Client: The target is a DUF4160 domain-containing protein from Cytophagaceae: MPKLLIYRAVWIFTIFGTDIFENRKHVHIGRKGTEQLCKVWLEPDVEMAKSGELSLSEQREVLQITVLYREELIQQWEQFLSGQKVEIIKIN

The starting nanobody is: EVQLVESGGRLVRTGGSLRLSCAASGLIFRRYPDSWFRQAPGKEREVVADIYFPSGVTWHADFVKGRFTISRDNAKNTVYLQMNSLKPEDTAVYYCARLVKIGLIPILHWGQGTQVTVSS

Structure prediction before any mutation:
């Protein structure tokens, strides 16, 4: 379950290994100790797939970060699909 | 360099409507989220609404739900806030903001603000 992006030590973006067989690229976002708080689609556009128990404020923050780093996250998805090493992007 | 200039703030009566505009310049690609924030006297700045590129998906704070609508005109590189059913509690300086990245570093750009005053 590779981590893709860590935003300010708060939000952790991941891909679950079995998710690569879905037609639609997405990420799971969580916090330290709770890795599956929500699911966000990356294509065709950024869209909350499952908000989980996130507050509206948290959903806003997660979507904003996902939009900002969408291109990097898609590239990491494609690297993972091709069996390449995926480097973690850490944003301080 | 990105510059954001708000306009349209004015005095309006309770129940009235107003549209704010935020003209953006210097941004080469419209790939970044745009937001409206407000700051009332004695309060912290708070987010009102977001709009995301390219989808046009929006988010609105609960306190404006059903009354305010964020929108964007990509041809004019301009973001709007349509404010309906205005209340005195909506009195604030309204700011637009754009979150961009330089390399991987996130940077939030702010406009100078436009005053909205809602009279009883």
């Amino acid at each position: 379950m590779p981590k893709l992006l860590i935003y300010r030590a708060v939000w952790i973006f991941t891909i679950f290994g079995t998710d690569i067989f879905e037609n639609r690229k997405h990420v799971h976002i969580g916090r330290k100790g709770t890795e599956q708080l929500c699911k966000v689609w990356l294509e065709p556009d950024v869209e909350m797939a499952k908000s989980g128990e996130l507050s509206l404020s948290e959903q806003r923050e997660v979507l904003q970060i996902t939009v900002l780093y969408r291109e990097e996250l898609i590239q990491q998805w494609e690297q993972f699909l091709s069996g390449q090493k995926v480097e973690i992007i850490k944003i301080n | 360099e990105v510059q954001l200039v708000e306009s349209g703030g004015r005095l309006v009566r309770t129940g009235g409507s107003l549209r704010l505009s935020c003209a953006a310049s210097g941004l080469i690609f419209r790939r970044y989220p745009d937001s409206w924030f407000r700051q009332a006297p004695g309060k912290e700045r708070e987010v009102v609404a977001d709009i995301y590129f390219p989808s046009g998906v929006t988010w609105h704070a609960d306190f404006v739900k059903g009354r305010f609508t964020i929108s964007r005109d990509n041809a004019k590189n301009t973001v709007y806030l349509q404010m309906n059913s205005l209340k005195p509690e909506d009195t604030a300086v309204y700011y637009c903001a754009r979150l961009v990245k330089i390399g991987l570093i996130p940077i939030l750009h702010w406009g100078q603000g436009t005053q909205v005053t809602v009279s009883s």

Consultant: Every structure and binding outcome here is predicted rather than measured.

Client: Numbering sequentially along each chain, binder Leu104 in CDR3 rests against target Tyr69 and Glu72, and its backbone hydrogen-bonds to Tyr69. What is the predicted effect of Leu104Ile on binding?

Consultant: Decline. No reliable pose emerges, so the start remains the running best. Isoleucine branches closer to the backbone than leucine, which may spoil the fit.

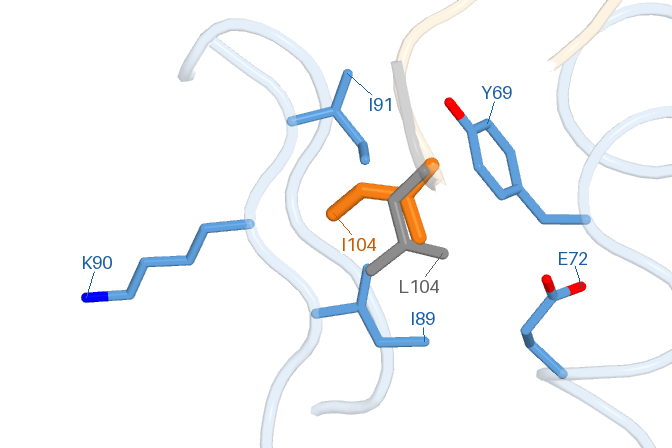
Leu104Ile near target Tyr69, Glu72 and Ile91, with the old side chain gray, the new one orange and target residues blue. Throughout, dashed lines are the polar contacts of just the one model drawn; a bond that most other predictions lack is treated as absent in the text.

Client: Binder Pro54 in CDR2 grazes target Asp45. Binder Lys101 in CDR3 lies against target Leu68 and Tyr69, hydrogen-bonds to Leu68's backbone and forms a salt bridge with Glu72. Is Pro54Asn/Lys101His bad news?

Consultant: Yes, very bad news for predicted binding, with no dependable pose. Histidine is shorter and mostly uncharged, so it probably gives up the salt bridge, though either edit could be responsible.

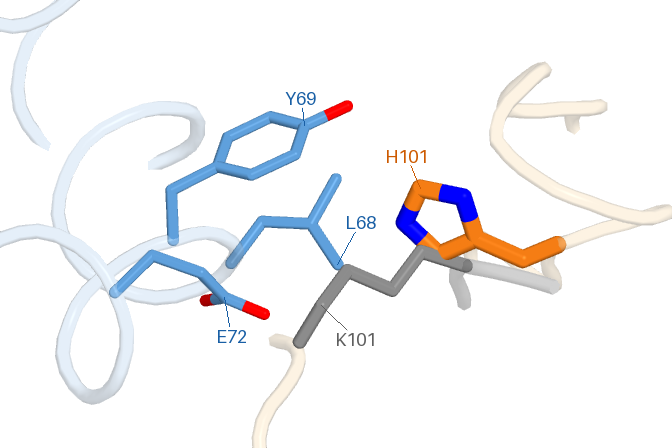
Lys101His overlaid on the earlier pose, near target Leu68, Tyr69 and Glu72.

Client: True or false: Pro54Tyr/Lys101Tyr, replacing the same residues with the same contacts, would cost binding.

Consultant: True, much predicted binding is lost, and the pose is uncertain. Tyrosine cannot supply lysine's charge either, but the accompanying edit again obscures the cause.

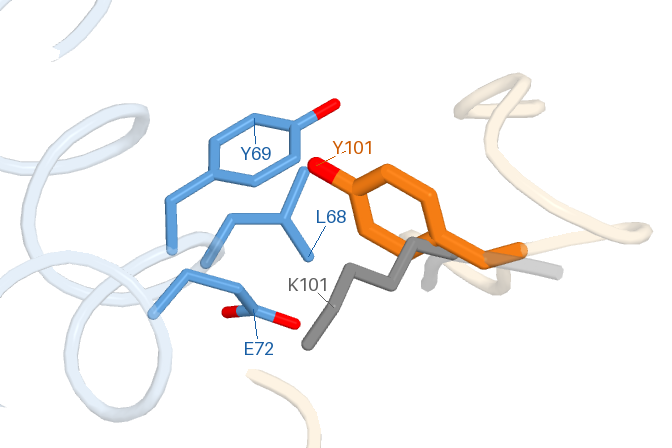
Lys101Tyr overlaid on the earlier pose, near target Leu68, Tyr69 and Glu72.

Client: Binder Tyr32 in CDR1 contacts target Leu68. In CDR2, Tyr52 meets target Gln64 and Val67, while Trp59 leans on target Arg60 and hydrogen-bonds to Leu56's backbone. Quick check on Tyr32Ser/Tyr52Gln/Trp59Gln: gain, loss, or wash?

Consultant: A large predicted loss, without a convincing pose. Swapping three aromatic rings for smaller polar groups likely removes too much packing against the target helix.

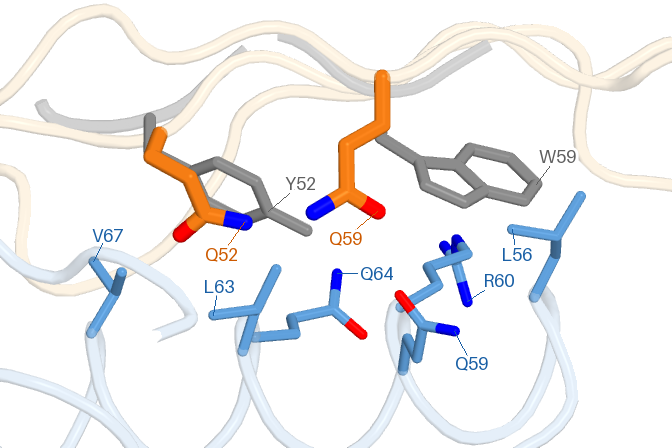
Trp59Gln/Tyr52Gln overlaid on the earlier pose, near target Leu56, Arg60, Gln64 and Val67.

Client: Does Tyr52Leu, replacing only the ring against target Gln64 and Val67, hurt binding?

Consultant: No, it is predicted to help, and this design becomes the running best. Leucine touches the same residues, so the contacts alone don't explain the gain. A smaller hydrophobic side chain may sit more easily against the helix.

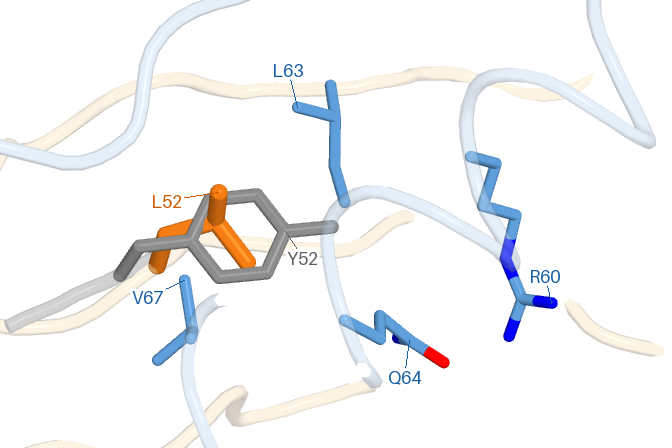
Tyr52Leu near target Arg60, Leu63, Gln64 and Val67.

Client: Binder Arg31 in CDR1 forms a salt bridge with target Glu71 while pressing against the like-charged Arg70. Binder Leu52 meets target Gln64 and Val67, and binder Trp59 meets target Arg60. What is your prediction for Arg31Glu/Leu52Tyr/Trp59Gln?

Consultant: Decline. It is steep, with no trustworthy pose. The design undoes the favorable leucine, removes the tryptophan ring and may bring negative charge near target Glu71, all of which could contribute.

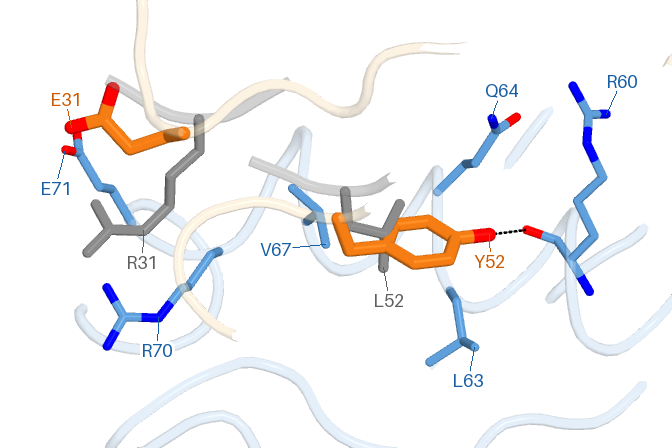
Leu52Tyr/Arg31Glu near target Gln64, Val67, Arg70 and Glu71.

Client: Binder Val100 in CDR3 only brushes target Leu68. Is Val100Ile bad news?

Consultant: No, neither good nor bad for predicted binding, so the running best stands. Isoleucine makes the same glancing contact, probably too marginal to matter. Elsewhere, binder Ser55 loses its contact with target Asp45.

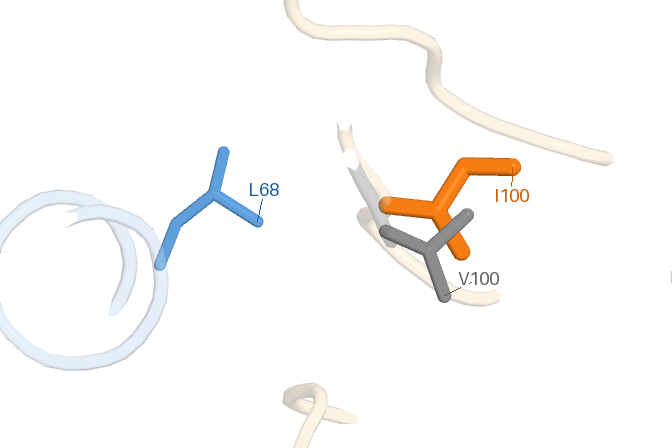
Val100Ile beside target Leu68.

Client: Binder Phe53 in CDR2 grazes target Val67. Binder Leu104 now contacts target Tyr69, Glu72 and Ile89, with its backbone bond to Tyr69 intact. True or false: Phe53Leu/Leu104Thr would cost binding.

Consultant: True, predicted binding falls sharply. Binder Leu53 still grazes target Val67, while binder Thr104 keeps the backbone bond but loses the packing. That suggests threonine is too small and polar here, although neither edit is isolated.

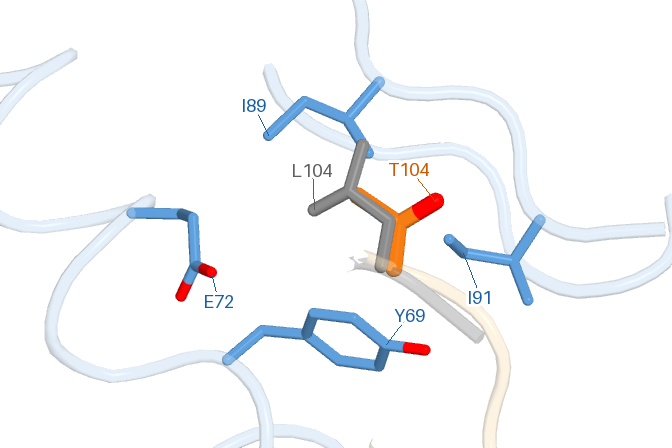
Leu104Thr near target Tyr69, Glu72, Ile89 and Ile91.

Client: In CDR3, Val100 brushes target Leu68 and Pro106 sits against target Ile91. Val100Trp/Pro106Arg: gain, loss, or wash?

Consultant: A heavy predicted loss, and the binder cannot be placed reliably. Tryptophan may crowd the interface, while arginine puts charge near a hydrophobic patch and may loosen the loop.

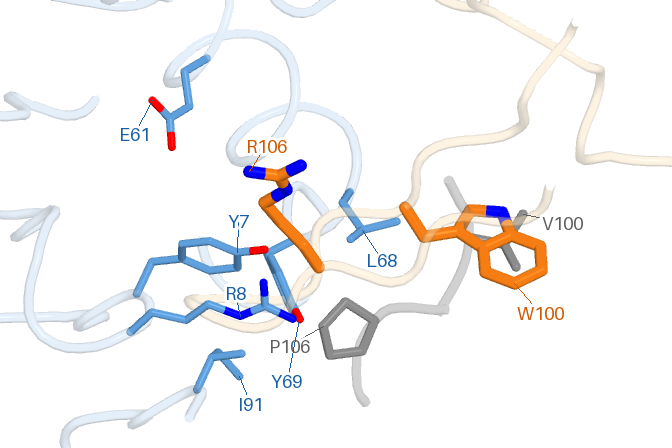
Pro106Arg/Val100Trp overlaid on the earlier pose, near target Tyr7, Leu68, Tyr69 and Ile91.

Client: In CDR1, Arg30 has no lasting target contact and Pro33 rests on target Gln64. Does Arg30Lys/Pro33Ser hurt binding?

Consultant: No, it helps in the prediction, and both edits enter the running best. Binder Ser33 stays against target Gln64 and adds a hydrogen bond to it, a plausible source of the gain. Binder Arg31 also reaches target Val67, and binder Trp59 settles against target Leu56, bonding to its backbone again.

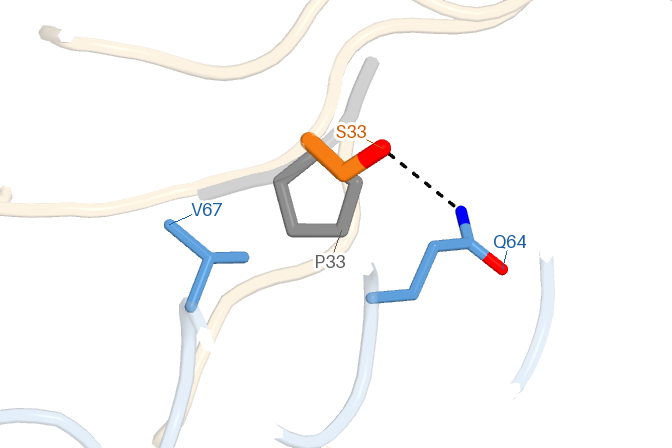
Pro33Ser near target Gln64 and Val67.

Client: Binder Lys30 likewise has no regular partner on the target. What is the predicted binding consequence of Lys30Arg?

Consultant: None. Arginine finds no partner either, though binder Leu52 slips off target Val67. This points to serine as the source of the preceding gain. The running best keeps lysine.

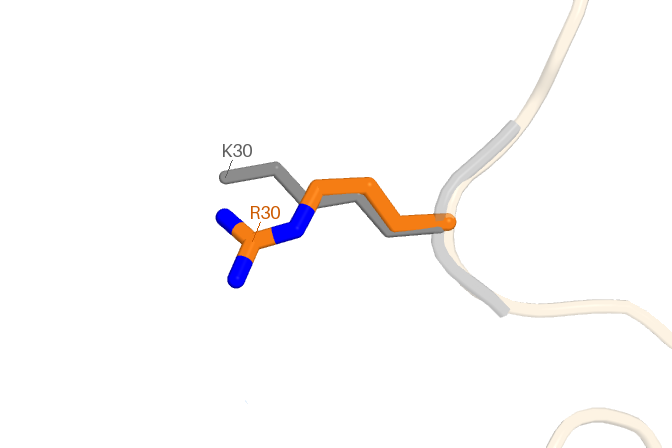
Lys30Arg, with no target residue close enough to draw.

Client: Binder Arg31 contacts target Val67 and Arg70 and pairs with Glu71. Binder Tyr32 now skims target Val67, and binder Ser33 touches and hydrogen-bonds to target Gln64. Is Arg31His/Tyr32Gln/Ser33Thr bad news?

Consultant: Yes, predicted binding weakens. Binder His31 keeps the packing but trades the salt bridge for a hydrogen bond, Gln32 remains peripheral, and Thr33 packs without serine's hydrogen bond. Binder Trp59 also lets go of target Leu56. Weaker polar contacts may explain the decline, but no single edit can be blamed.

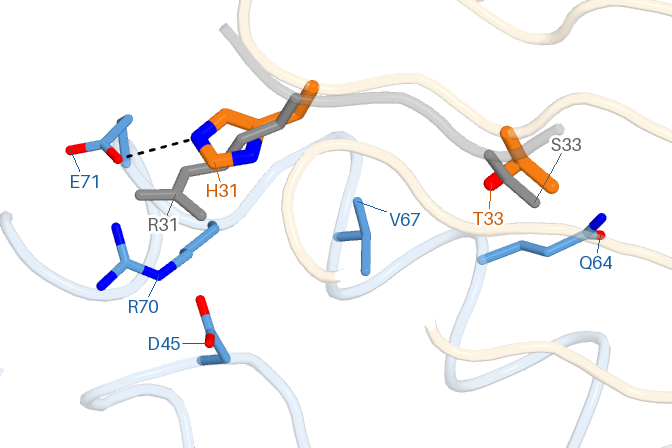
Arg31His/Ser33Thr near target Gln64, Val67, Arg70 and Glu71.

Client: Binder Pro106 still sits against target Ile91. True or false: Pro106Asn would cost binding.

Consultant: True, the predicted loss is large, and no clear pose remains. Asparagine is polar and more flexible, so it probably sacrifices hydrophobic contact, loop shape or both.

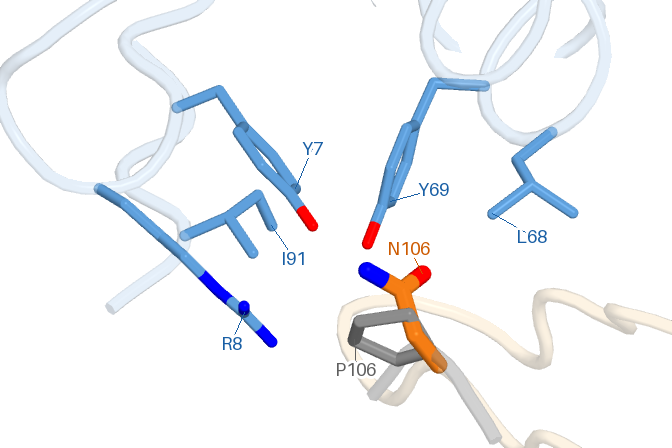
Pro106Asn overlaid on the earlier pose, near target Tyr7, Leu68, Tyr69 and Ile91.

Client: Binder Lys101 lies along target Leu68 and Tyr69 and pairs with Glu72. Binder Leu104 contacts target Tyr69, Glu72 and Ile89 and makes its backbone bond. Quick check on Lys101His/Leu104Arg: gain, loss, or wash?

Consultant: A large predicted loss, with the pose unresolved. A positive charge further along CDR3 apparently cannot make up for removing both lysine's salt bridge and leucine's hydrophobic surface.

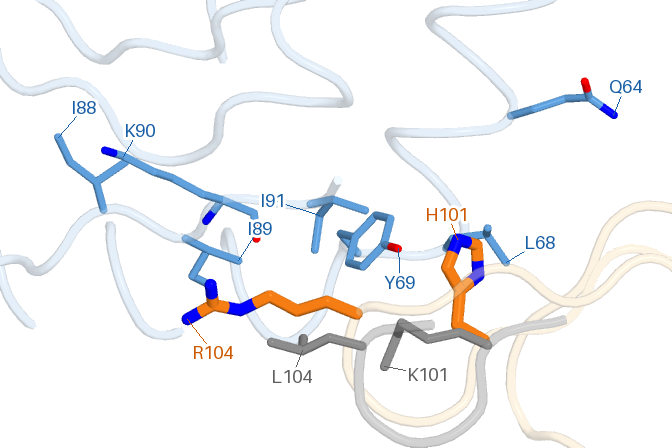
Leu104Arg/Lys101His overlaid on the earlier pose, near target Leu68, Tyr69, Ile89 and Ile91.

Client: Binder Arg31 touches target Val67 and Arg70 and pairs with Glu71, binder Ser33 bonds to target Gln64, and Leu108 in CDR3 has no consistent contact. Does Arg31Tyr/Ser33Pro/Leu108Tyr hurt binding?

Consultant: No, predicted binding improves, and all three edits enter the running best. Binder Tyr31 lies across target Val67, Arg70 and Glu71, hydrogen-bonding to Arg70. Binder Pro33 meets target Gln64 and Val67, while binder Tyr108 skims target Arg60 and Gln64.

Elsewhere, binder Lys30 takes up a salt bridge with target Glu71, and binder Ser35 and Asp50 hydrogen-bond to target Gln64. Binder Leu52 and Leu99 lose contact with target Val67 and Gln64, respectively. Relief of charge repulsion may help, and the new bonds may stand in for serine's, but the edits' contributions cannot be separated.

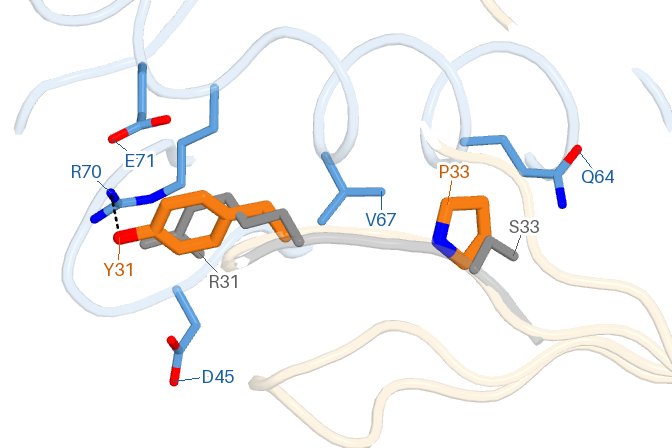
Arg31Tyr/Ser33Pro near target Gln64, Val67, Arg70 and Glu71.

Client: Binder Tyr31 spans target Val67, Arg70 and Glu71, and binder Pro106 meets target Ile91. What is your prediction for Tyr31Glu/Pro106Leu?

Consultant: Decline. Binder Glu31 forms a salt bridge with target Arg70 but packs less broadly and sits near the like-charged Glu71. Binder Leu106 exchanges target Ile91 for Tyr7, Leu68 and Tyr69. Binder Pro33 reaches target Leu68, while binder Ser35 loses its hydrogen bond. Repulsion or a reshaped CDR3 may outweigh the new contacts.

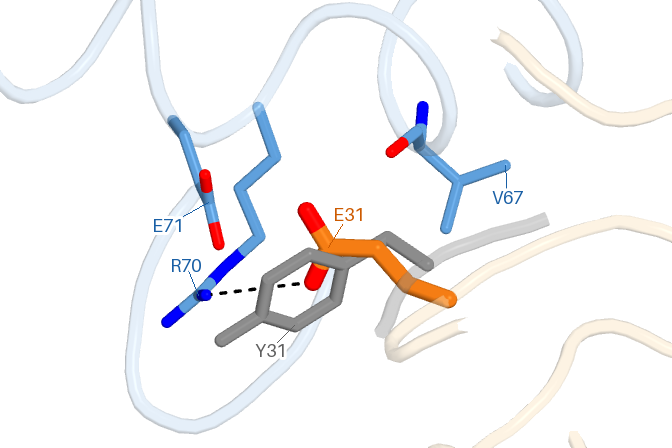
Tyr31Glu near target Val67, Arg70 and Glu71.

Client: Binder Lys30 pairs with target Glu71, Val57 in CDR2 grazes target Val46 and Glu47, and Ile105 in CDR3 brushes target Tyr69. Is Lys30Arg/Val57Met/Ile105Ser bad news?

Consultant: No, predicted binding is about the same, and the edits are not kept. Binder Arg30 preserves the salt bridge, Met57 rests on target Glu47, and binder Ser105 still brushes target Tyr69. Probably little changes because the charge is conserved and the other edits lie at the rim.

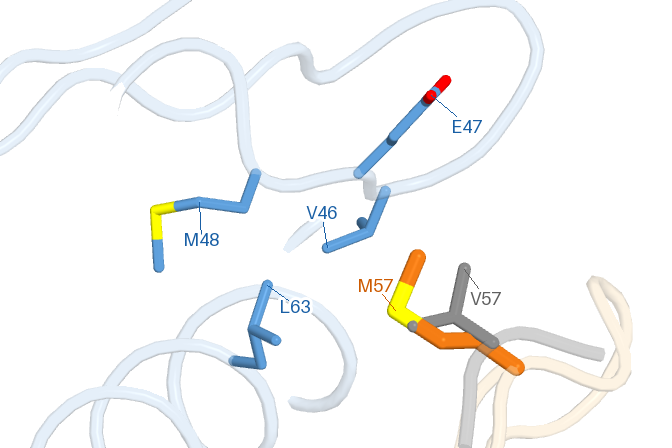
Val57Met near target Val46, Glu47, Met48 and Leu63.

Client: Which design is best overall?

Consultant: The one carrying Arg30Lys/Arg31Tyr/Tyr52Leu/Leu108Tyr, predicted to bind far better than the start and with a confidently modelled interface: EVQLVESGGRLVRTGGSLRLSCAASGLIFKYYPDSWFRQAPGKEREVVADILFPSGVTWHADFVKGRFTISRDNAKNTVYLQMNSLKPEDTAVYYCARLVKIGLIPIYHWGQGTQVTVSS

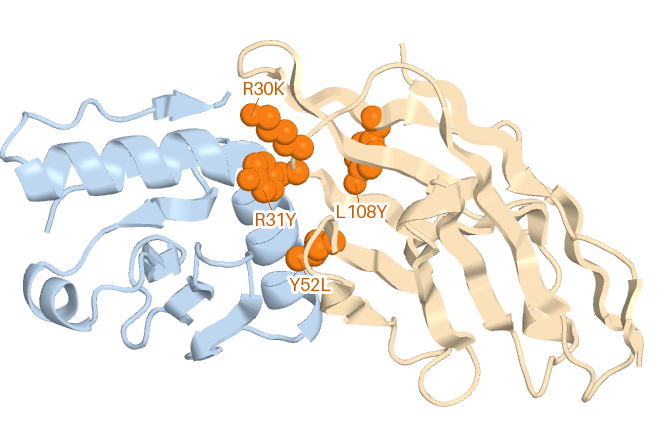
The whole final complex, with the target pale blue, the binder pale orange and side chains that differ from the start as orange spheres.

Client: What does this target want from a binder?

Consultant: The predictions favor covering the target's helical stretch from Leu56 to Glu72, plus nearby Ile91. In CDR3, they favor Leu104 for hydrophobic fit at target Tyr69 and Pro106 against target Ile91, both supported by single edits. Binder Leu99 covers target Leu68, and combined edits suggest keeping the long, positive Lys101 for target Glu72.

In CDR1, they favor a neutral aromatic at 31 across the opposite charges of target Arg70 and Glu71, with lysine or arginine at 30. At binder position 33, serine or proline suits target Gln64, depending on the surrounding residues. In CDR2, leucine is preferred to tyrosine at 52, while acidic Asp50 and aromatic Trp59 join framework Val47 around target Arg60.

The predictions disfavor isoleucine at binder position 104 and asparagine at 106. Less certainly, since those edits come in combinations, they argue against polar residues at 104, glutamate at 31, and removing Lys101's charge or Trp59's ring. Modest edits at binder positions 57, 100 and 105 appear tolerated but bring no predicted gain.